The target is Endoribonuclease Dicer homolog 3 from Pentapetalae, possibly just one domain of it.

Target sequence: MKKGGPRSALYDLCKKVQWPMPTFDTTETKSRNAIEFGEGPQKRKGFDSHVSKIILKMLSFGVVECEGEARADKKTSYDSAGLVMLQKWGQVIIGGSILEA

Starting binder sequence: SNMSYVERAERLDRLLDEAQREGDPELIQKVVDNVFRIVDEAMKSGREYARVLRIAQRIIRKVLN

The two are predicted to dock like this:
Amino acid sequence: MKKGGPRSALYDLCKKVQWPMPTFDTTETKSRNAIEFGEGPQKRKGFDSHVSKIILKMLSFGVVECEGEARADKKTSYDSAGLVMLQKWGQVIIGGSILEA
Amino acid sequence: SNMSYVERAERLDRLLDEAQREGDPELIQKVVDNVFRIVDEAMKSGREYARVLRIAQRIIRKVLN
């Protein structure tokens, strides 16, 4: 699997501390009419809306869940959920390396 | 007695150093668990968040190399 995107830093942390890898719970909703996803000229259309929840099980502390935005396919819904989790925890996980540039 | 968020985070940083020195992966797990807990508590309370976050980033950087 190619490294990239916001989810890879989260997966690296899970590996290092031997947490279970995050899992996803995706809800698919079908529409009779085309649904638009995104904004501007890069809008996508589709008939299936995918909303994913990313689930991280911390052993002693509990379960952390974050729900992403609706997306046209499962893969992008996973990325959306992962981004929401990293928006909450990203400054901890990434350490602000972008701001130091 | 009642420790501040910063004091708890600094104690976790010292505990991480010990856990890494001794090669204790279960203790490293518990330290990281508690780092996220303390960051969450400081964020919700609005107290000491910037300092706690800085300490937490140091801890996680050590874990990730």
């Amino acid at each position: 699997m190619k490294k990239g995107g916001p989810r890879s830093a989260l997966y690296d942390l899970c590996k290092k501390v031997q947490w279970p890898m995050p899992t996803f719970d995706t809800t698919e909703t079908k529409s009779r009419n085309a649904i638009e996803f995104g904004e501007g000229p890069q809008k996508r259309k589709g008939f299936d809306s995918h909303v994913s929840k990313i689930i991280l099980k911390m052993l002693s502390f509990g379960v952390v869940e974050c729900e992403g935005e609706a997306r046209a396919d499962k893969k992008t819904s996973y990325d959306s959920a992962g981004l929401v989790m990293l928006q909450k925890w990203g400054q901890v996980i990434i350490g602000g390396s972008i701001l130091e540039a | 007695s009642n420790m501040s968020y910063v004091e708890r985070a600094e104690r976790l940083d010292r505990l991480l150093d010990e856990a890494q020195r001794e090669g204790d992966p279960e203790l490293i797990q518990k330290v990281v668990d508690n780092v996220f807990r303390i960051v969450d508590e400081a964020m919700k309370s609005g107290r000491e968040y910037a300092r706690v976050l800085r300490i937490a980033q140091r801890i996680i950087r050590k874990v990730l190399n």

Every structure and effect described here comes from comparing computed models, and none is measured.

## Trial 1: F36->I

The starting binder has no reliable placement on the target, so F36, in its second helix, has no assignable partners. Is the target predicted to be bound less tightly after F36->I?

Yes, less tightly. The variant's placement is also uncertain, so contacts cannot explain the drop. F36 stays.

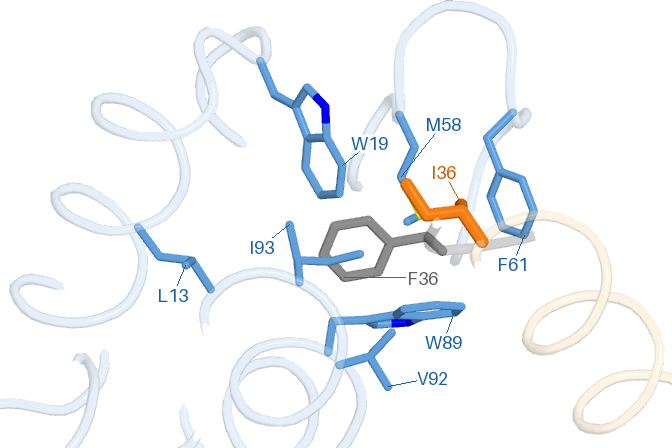
F36->I near target L13, W19 and W89, with the old side chain gray, the new one orange and target residues blue. Each close-up shows one of several predicted models, with close polar atoms joined by dashes; some don't hold up in repeat predictions, and the text doesn't count them.

## Trial 2: L64->H

Binder L64, near the end of helix 3, likewise has no dependable contacts. What does L64->H do to the predicted strength of the complex?

It weakens it. Neither design settles convincingly on the target, leaving the cause unclear. The starting design remains the incumbent.

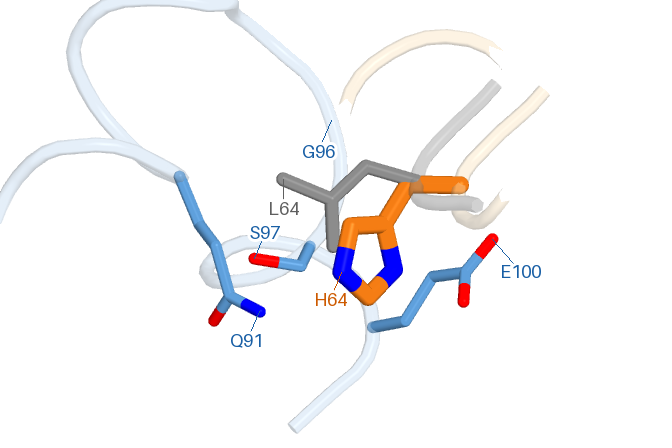
L64->H with target Q91, G96, S97 and E100, the old binder overlaid on the new pose.

## Trial 3: Q57->H

Binder Q57 is also in helix 3, with its partners unknown. Does Q57->H cost us any predicted binding?

No, it gains binding, and the mutation is kept. The binder now has a credible pose, with H57 hydrogen-bonding to the backbone of target V92 and resting against I94 and G95. A flat ring with a polar nitrogen probably suits this helix end, where backbone is exposed.

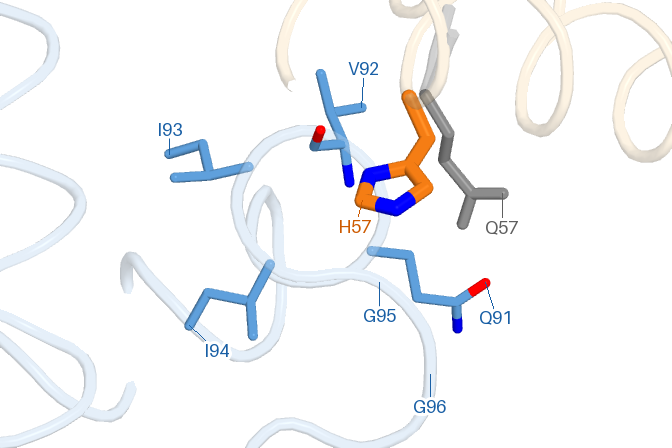
Q57->H beside target V92, I94 and G95.

## Trial 4: M43->R

Binder M43, in helix 2, only grazes target K88. Going by predicted binding, do we keep or toss M43->R?

Keep, because binding improves. R43 lies along K88 and hydrogen-bonds to its backbone. That bond seems to outweigh both the closeness of two positive charges and a lost contact between binder L53 and target V92.

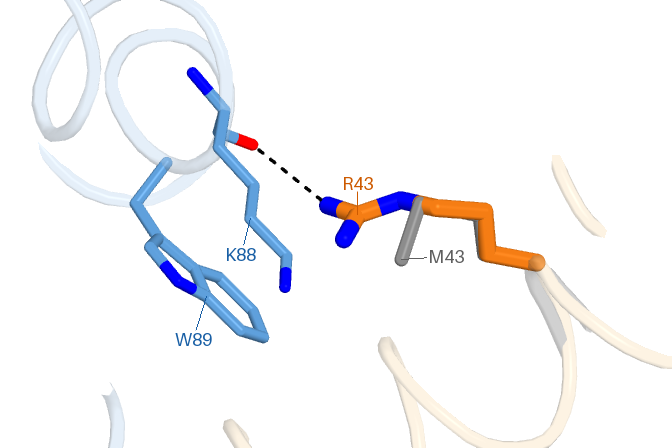
M43->R beside target K88 and W89.

## Trial 5: L64->F

In the incumbent, L64 nestles against target D12 and L13. Where does the L64->F variant land in predicted binding?

Far below the incumbent, so L64 stays. The model can no longer place the binder reliably. Leucine's compact branch may fit against this target helix better than a rigid ring does.

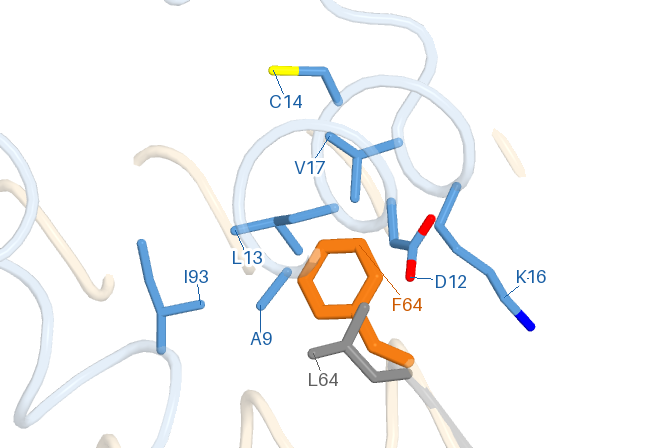
L64->F overlaid on the incumbent's pose, near target D12, L13 and K16.

## Trial 6: Q29->I

Binder Q29, in helix 2, hydrogen-bonds to the backbone of target V17 and Q18 and touches V17, W19 and L59. Is the modelled grip looser after Q29->I?

Yes, much looser, and the mutation is dropped. No trustworthy pose remains. Glutamine's amide probably has the right reach and geometry for this backbone, and isoleucine has nothing to replace it.

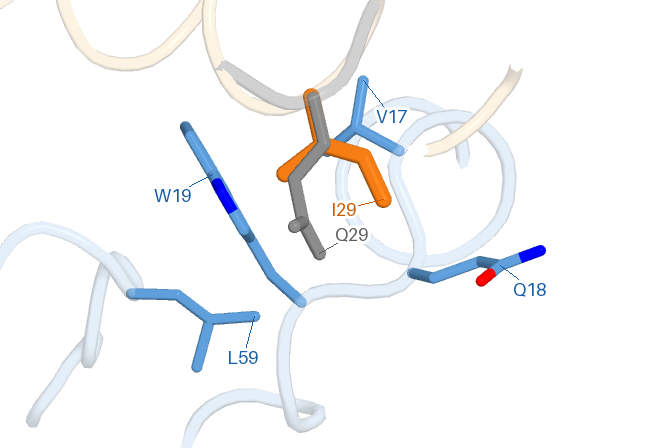
Q29->I overlaid on the incumbent's pose, near target V17, Q18, W19 and L59.

## Trial 7: D33->T

One helical turn along, binder D33 contacts target M58 and S60, hydrogen-bonding to both the side chain and backbone of S60. How does D33->T affect the complex's computed strength?

It strengthens it, and T33 joins the incumbent. Threonine trades those contacts for a hydrogen bond to target W19 and packing against F61. Its hydroxyl and methyl plausibly suit these aromatic neighbours better than a charged carboxylate does.

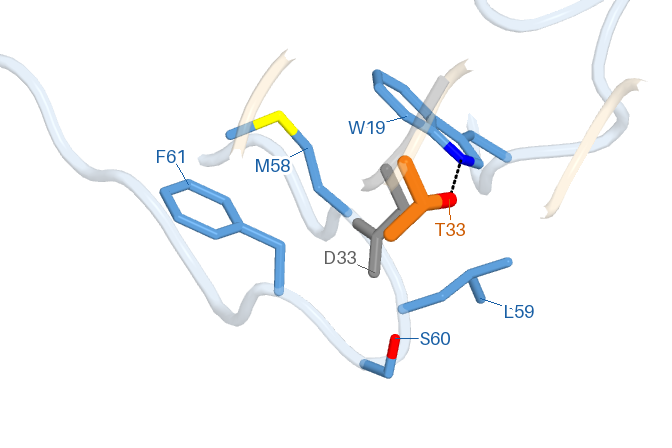
D33->T among target W19, M58, S60 and F61.

## Trial 8: V63->T

Binder V63, in helix 3, leans on target K16. Does V63->T come at a price in predicted binding?

Yes, a large one, so V63 is retained. The binder's position becomes uncertain. Threonine is nearly valine's shape, which suggests that polarity is the trouble: a hydroxyl may sit poorly against lysine's hydrocarbon stem, or destabilize the binder's helix.

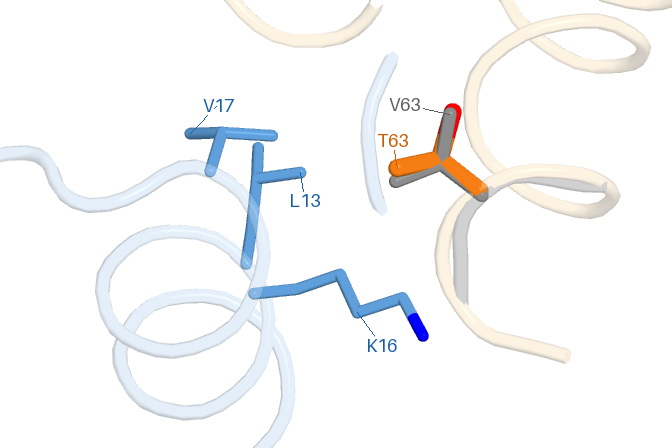
V63->T overlaid on the incumbent's pose, near target L13, K16 and V17.

## Trial 9: I38->T

Binder I38 belongs to helix 2 but makes no lasting contact with the target. Is I38->T one to keep or toss on predicted binding?

Either would do, as binding is about the same, and the incumbent keeps I38. T38 also stays clear of the target, which probably explains the tolerance.

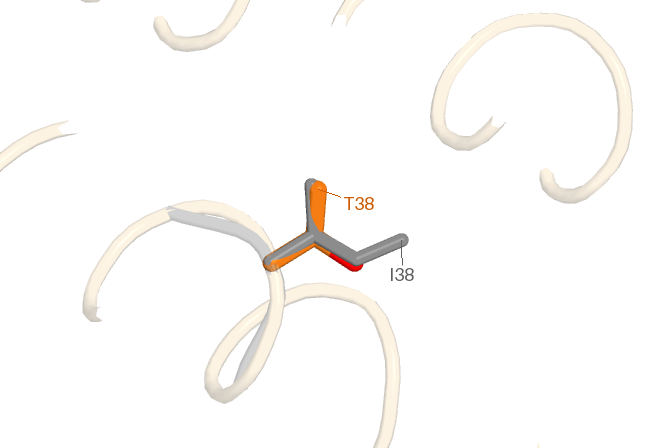
I38->T, with no target residue close enough to draw.

## Trial 10: P25->K

Binder P25, at the start of helix 2, has no regular partner on the target either. Where does P25->K fall relative to the incumbent in modelled binding?

Below it, so proline stays. K25 finds no partner, but nearby contacts shift. Binder Q29 loses its bond to the target's Q18 backbone and its contact with L59, while binder T33 gains a bond to the L59 backbone and touches S60. Proline may help set the start of the helix and so position Q29.

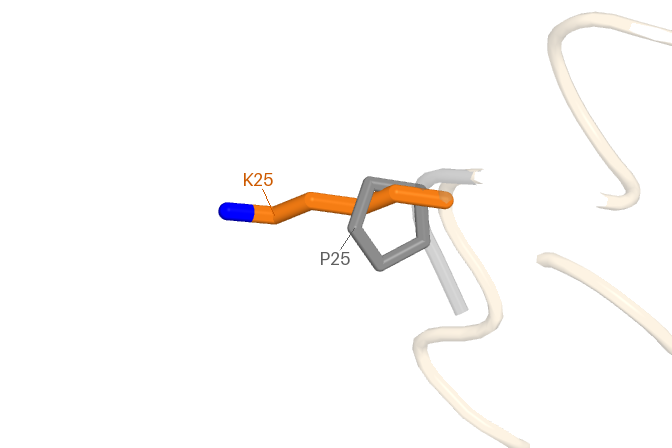
P25->K, with no target residue near enough to show.

## Trial 11: R37->W

Binder R37, in helix 2, hydrogen-bonds to the side chain and backbone of target S60 and lies against F61. Is the target expected to be held less tightly after R37->W?

Yes, less tightly, and R37 remains. Tryptophan still touches F61, but the S60 bonds vanish, as does binder Q29's bond to target Q18. A new contact between binder D40 and target W89 does not make up for this. The S60 loop seems to need arginine's flexible hydrogen-bond donors.

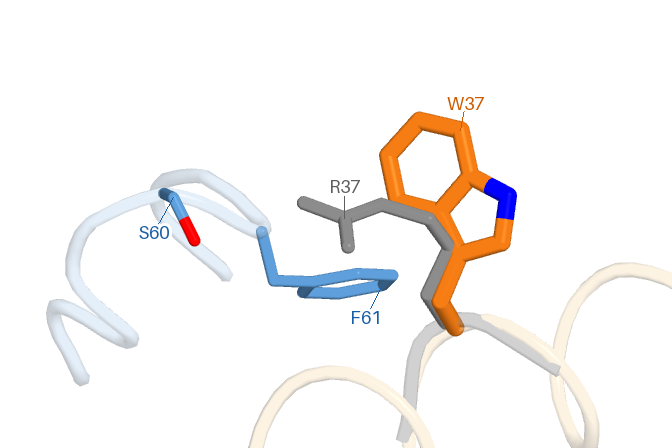
R37->W beside target S60 and F61.

## Trial 12: H57->M

Binder H57 bonds to the backbone of target V92 and rests on I94 and G95. What does H57->M do to the predicted strength of the complex?

It weakens it greatly, so H57 stays. Methionine touches target Q91 and G95, and binder D40 meets target W89, but the V92 bond is gone. Since glutamine also did worse here, histidine's advantage probably lies in combining a hydrogen bond with a ring shape.

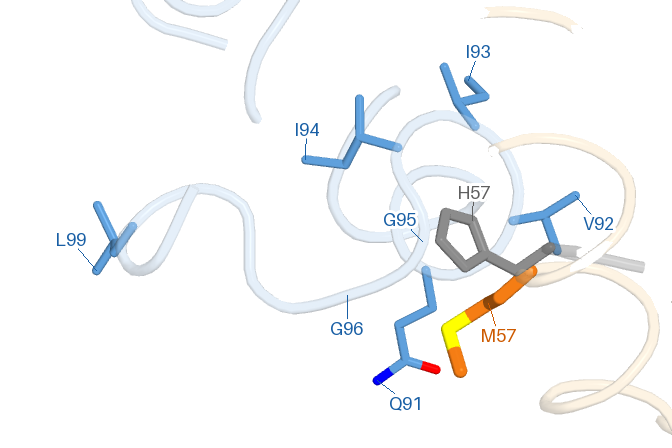
H57->M near target Q91, V92, I94 and G95.

## Trial 13: V39->L

Binder V39, in helix 2, fits against target W89 and V92. Does V39->L cost any computed binding?

Yes, binding is lost, and V39 is retained. Leucine keeps both partners and binder D40 gains contact with W89, but binder R43 loses its bond to the target's K88 backbone. The longer side chain may nudge the two helices out of alignment.

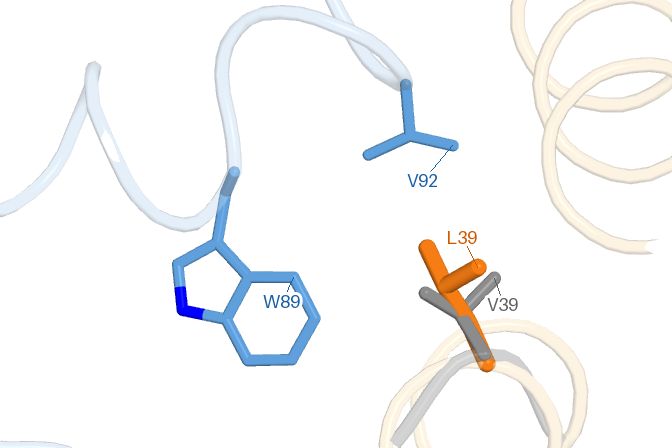
V39->L against target W89 and V92.

## Trial 14: Q29->H

The incumbent's Q29 bonds to the backbone of target V17 and Q18 and touches L59. Should Q29->H be kept or tossed, judging by predicted binding?

Tossed, because binding worsens sharply. The model finds no dependable pose. Histidine can form hydrogen bonds, but its stiff ring probably cannot put them where glutamine's amide does.

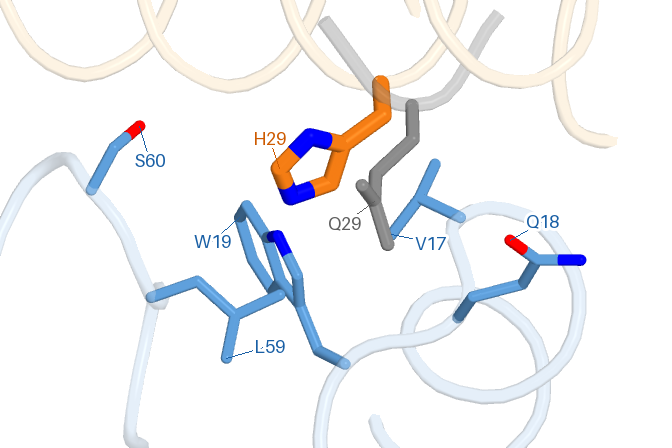
Q29->H near target V17, Q18, W19 and L59.

## Trial 15: Q29->R

Binder Q29 still holds those two backbone bonds and its contact with target L59. Where does Q29->R land against the incumbent in predicted binding?

Far below it, so glutamine stays. Arginine touches target V17 and bonds to Q18, but neither backbone bond survives. Elsewhere, binder D40 shifts from target F61 to W89, and binder A56 meets target V92. With isoleucine and histidine also faring badly, the site appears to need glutamine's particular length and amide.

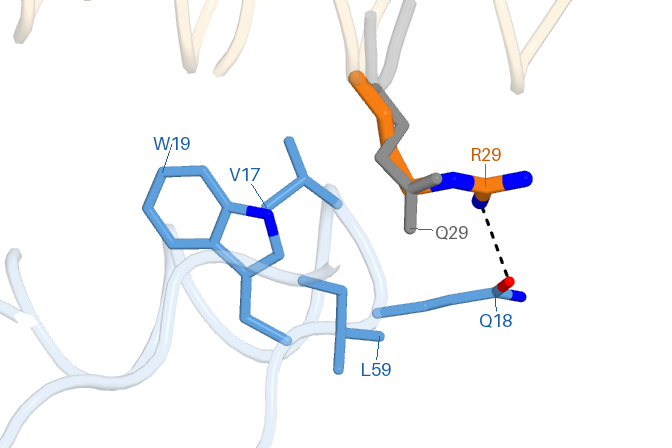
Q29->R near target V17, Q18, W19 and L59.

## Trial 16: D40->L

Binder D40, in helix 2, sits against target F61. Is the target predicted to be bound less tightly after D40->L?

Yes, less tightly, and D40 is retained. Leucine only brushes target F61 and W89, and binder Q29 loses its bond to the target's Q18 backbone. The extra hydrophobic surface apparently finds little to bury against, though the distant change has no clear explanation.

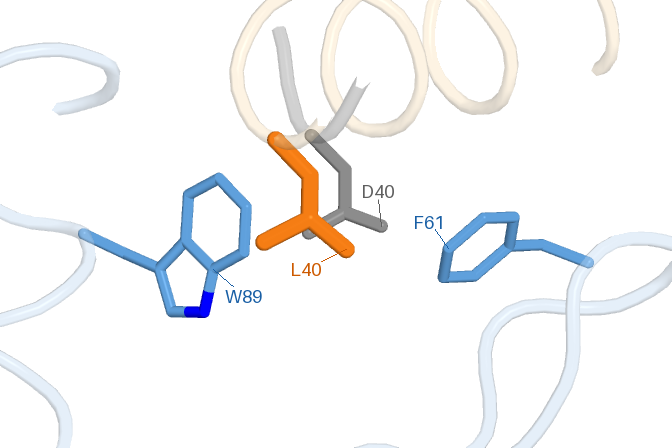
D40->L near target F61 and W89.

## What the predictions favor

The best design carries Q57->H, M43->R and D33->T. It has a confidently modelled interface and far better predicted binding than the start.

Final binder sequence: SNMSYVERAERLDRLLDEAQREGDPELIQKVVTNVFRIVDEARKSGREYARVLRIAHRIIRKVLN

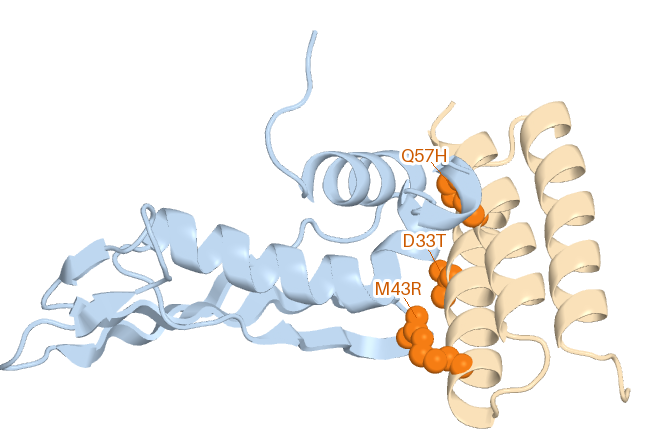
The whole final complex, with the target pale blue, the binder pale orange and side chains that differ from the start as orange spheres.

The predictions favor a hydrophobic centre on binder helix 2. F36 contacts target L13, W19, M58, W89, V92 and I93, flanked by binder V32 on target V17 and W19, and compact V39 on W89 and V92. From helix 3, binder L53 meets target Q91, while aliphatic I60, V63 and L64 cover target D12, L13 and K16. Binder positions 32, 53 and 60 are untested.

Around this centre, the models prefer well-placed hydrogen bonds, mostly to target backbone. These run from glutamine at binder position 29 to V17 and Q18, threonine at 33 to W19, arginine at 37 to S60, arginine at 43 to K88, and histidine at 57 to V92.

The predictions argue against replacing Q29, swapping R37, D40 or H57 for hydrophobic residues, enlarging V39 or L64, or making V63 polar. Away from the interface, binder position 38 tolerates threonine, but P25 is better left in place.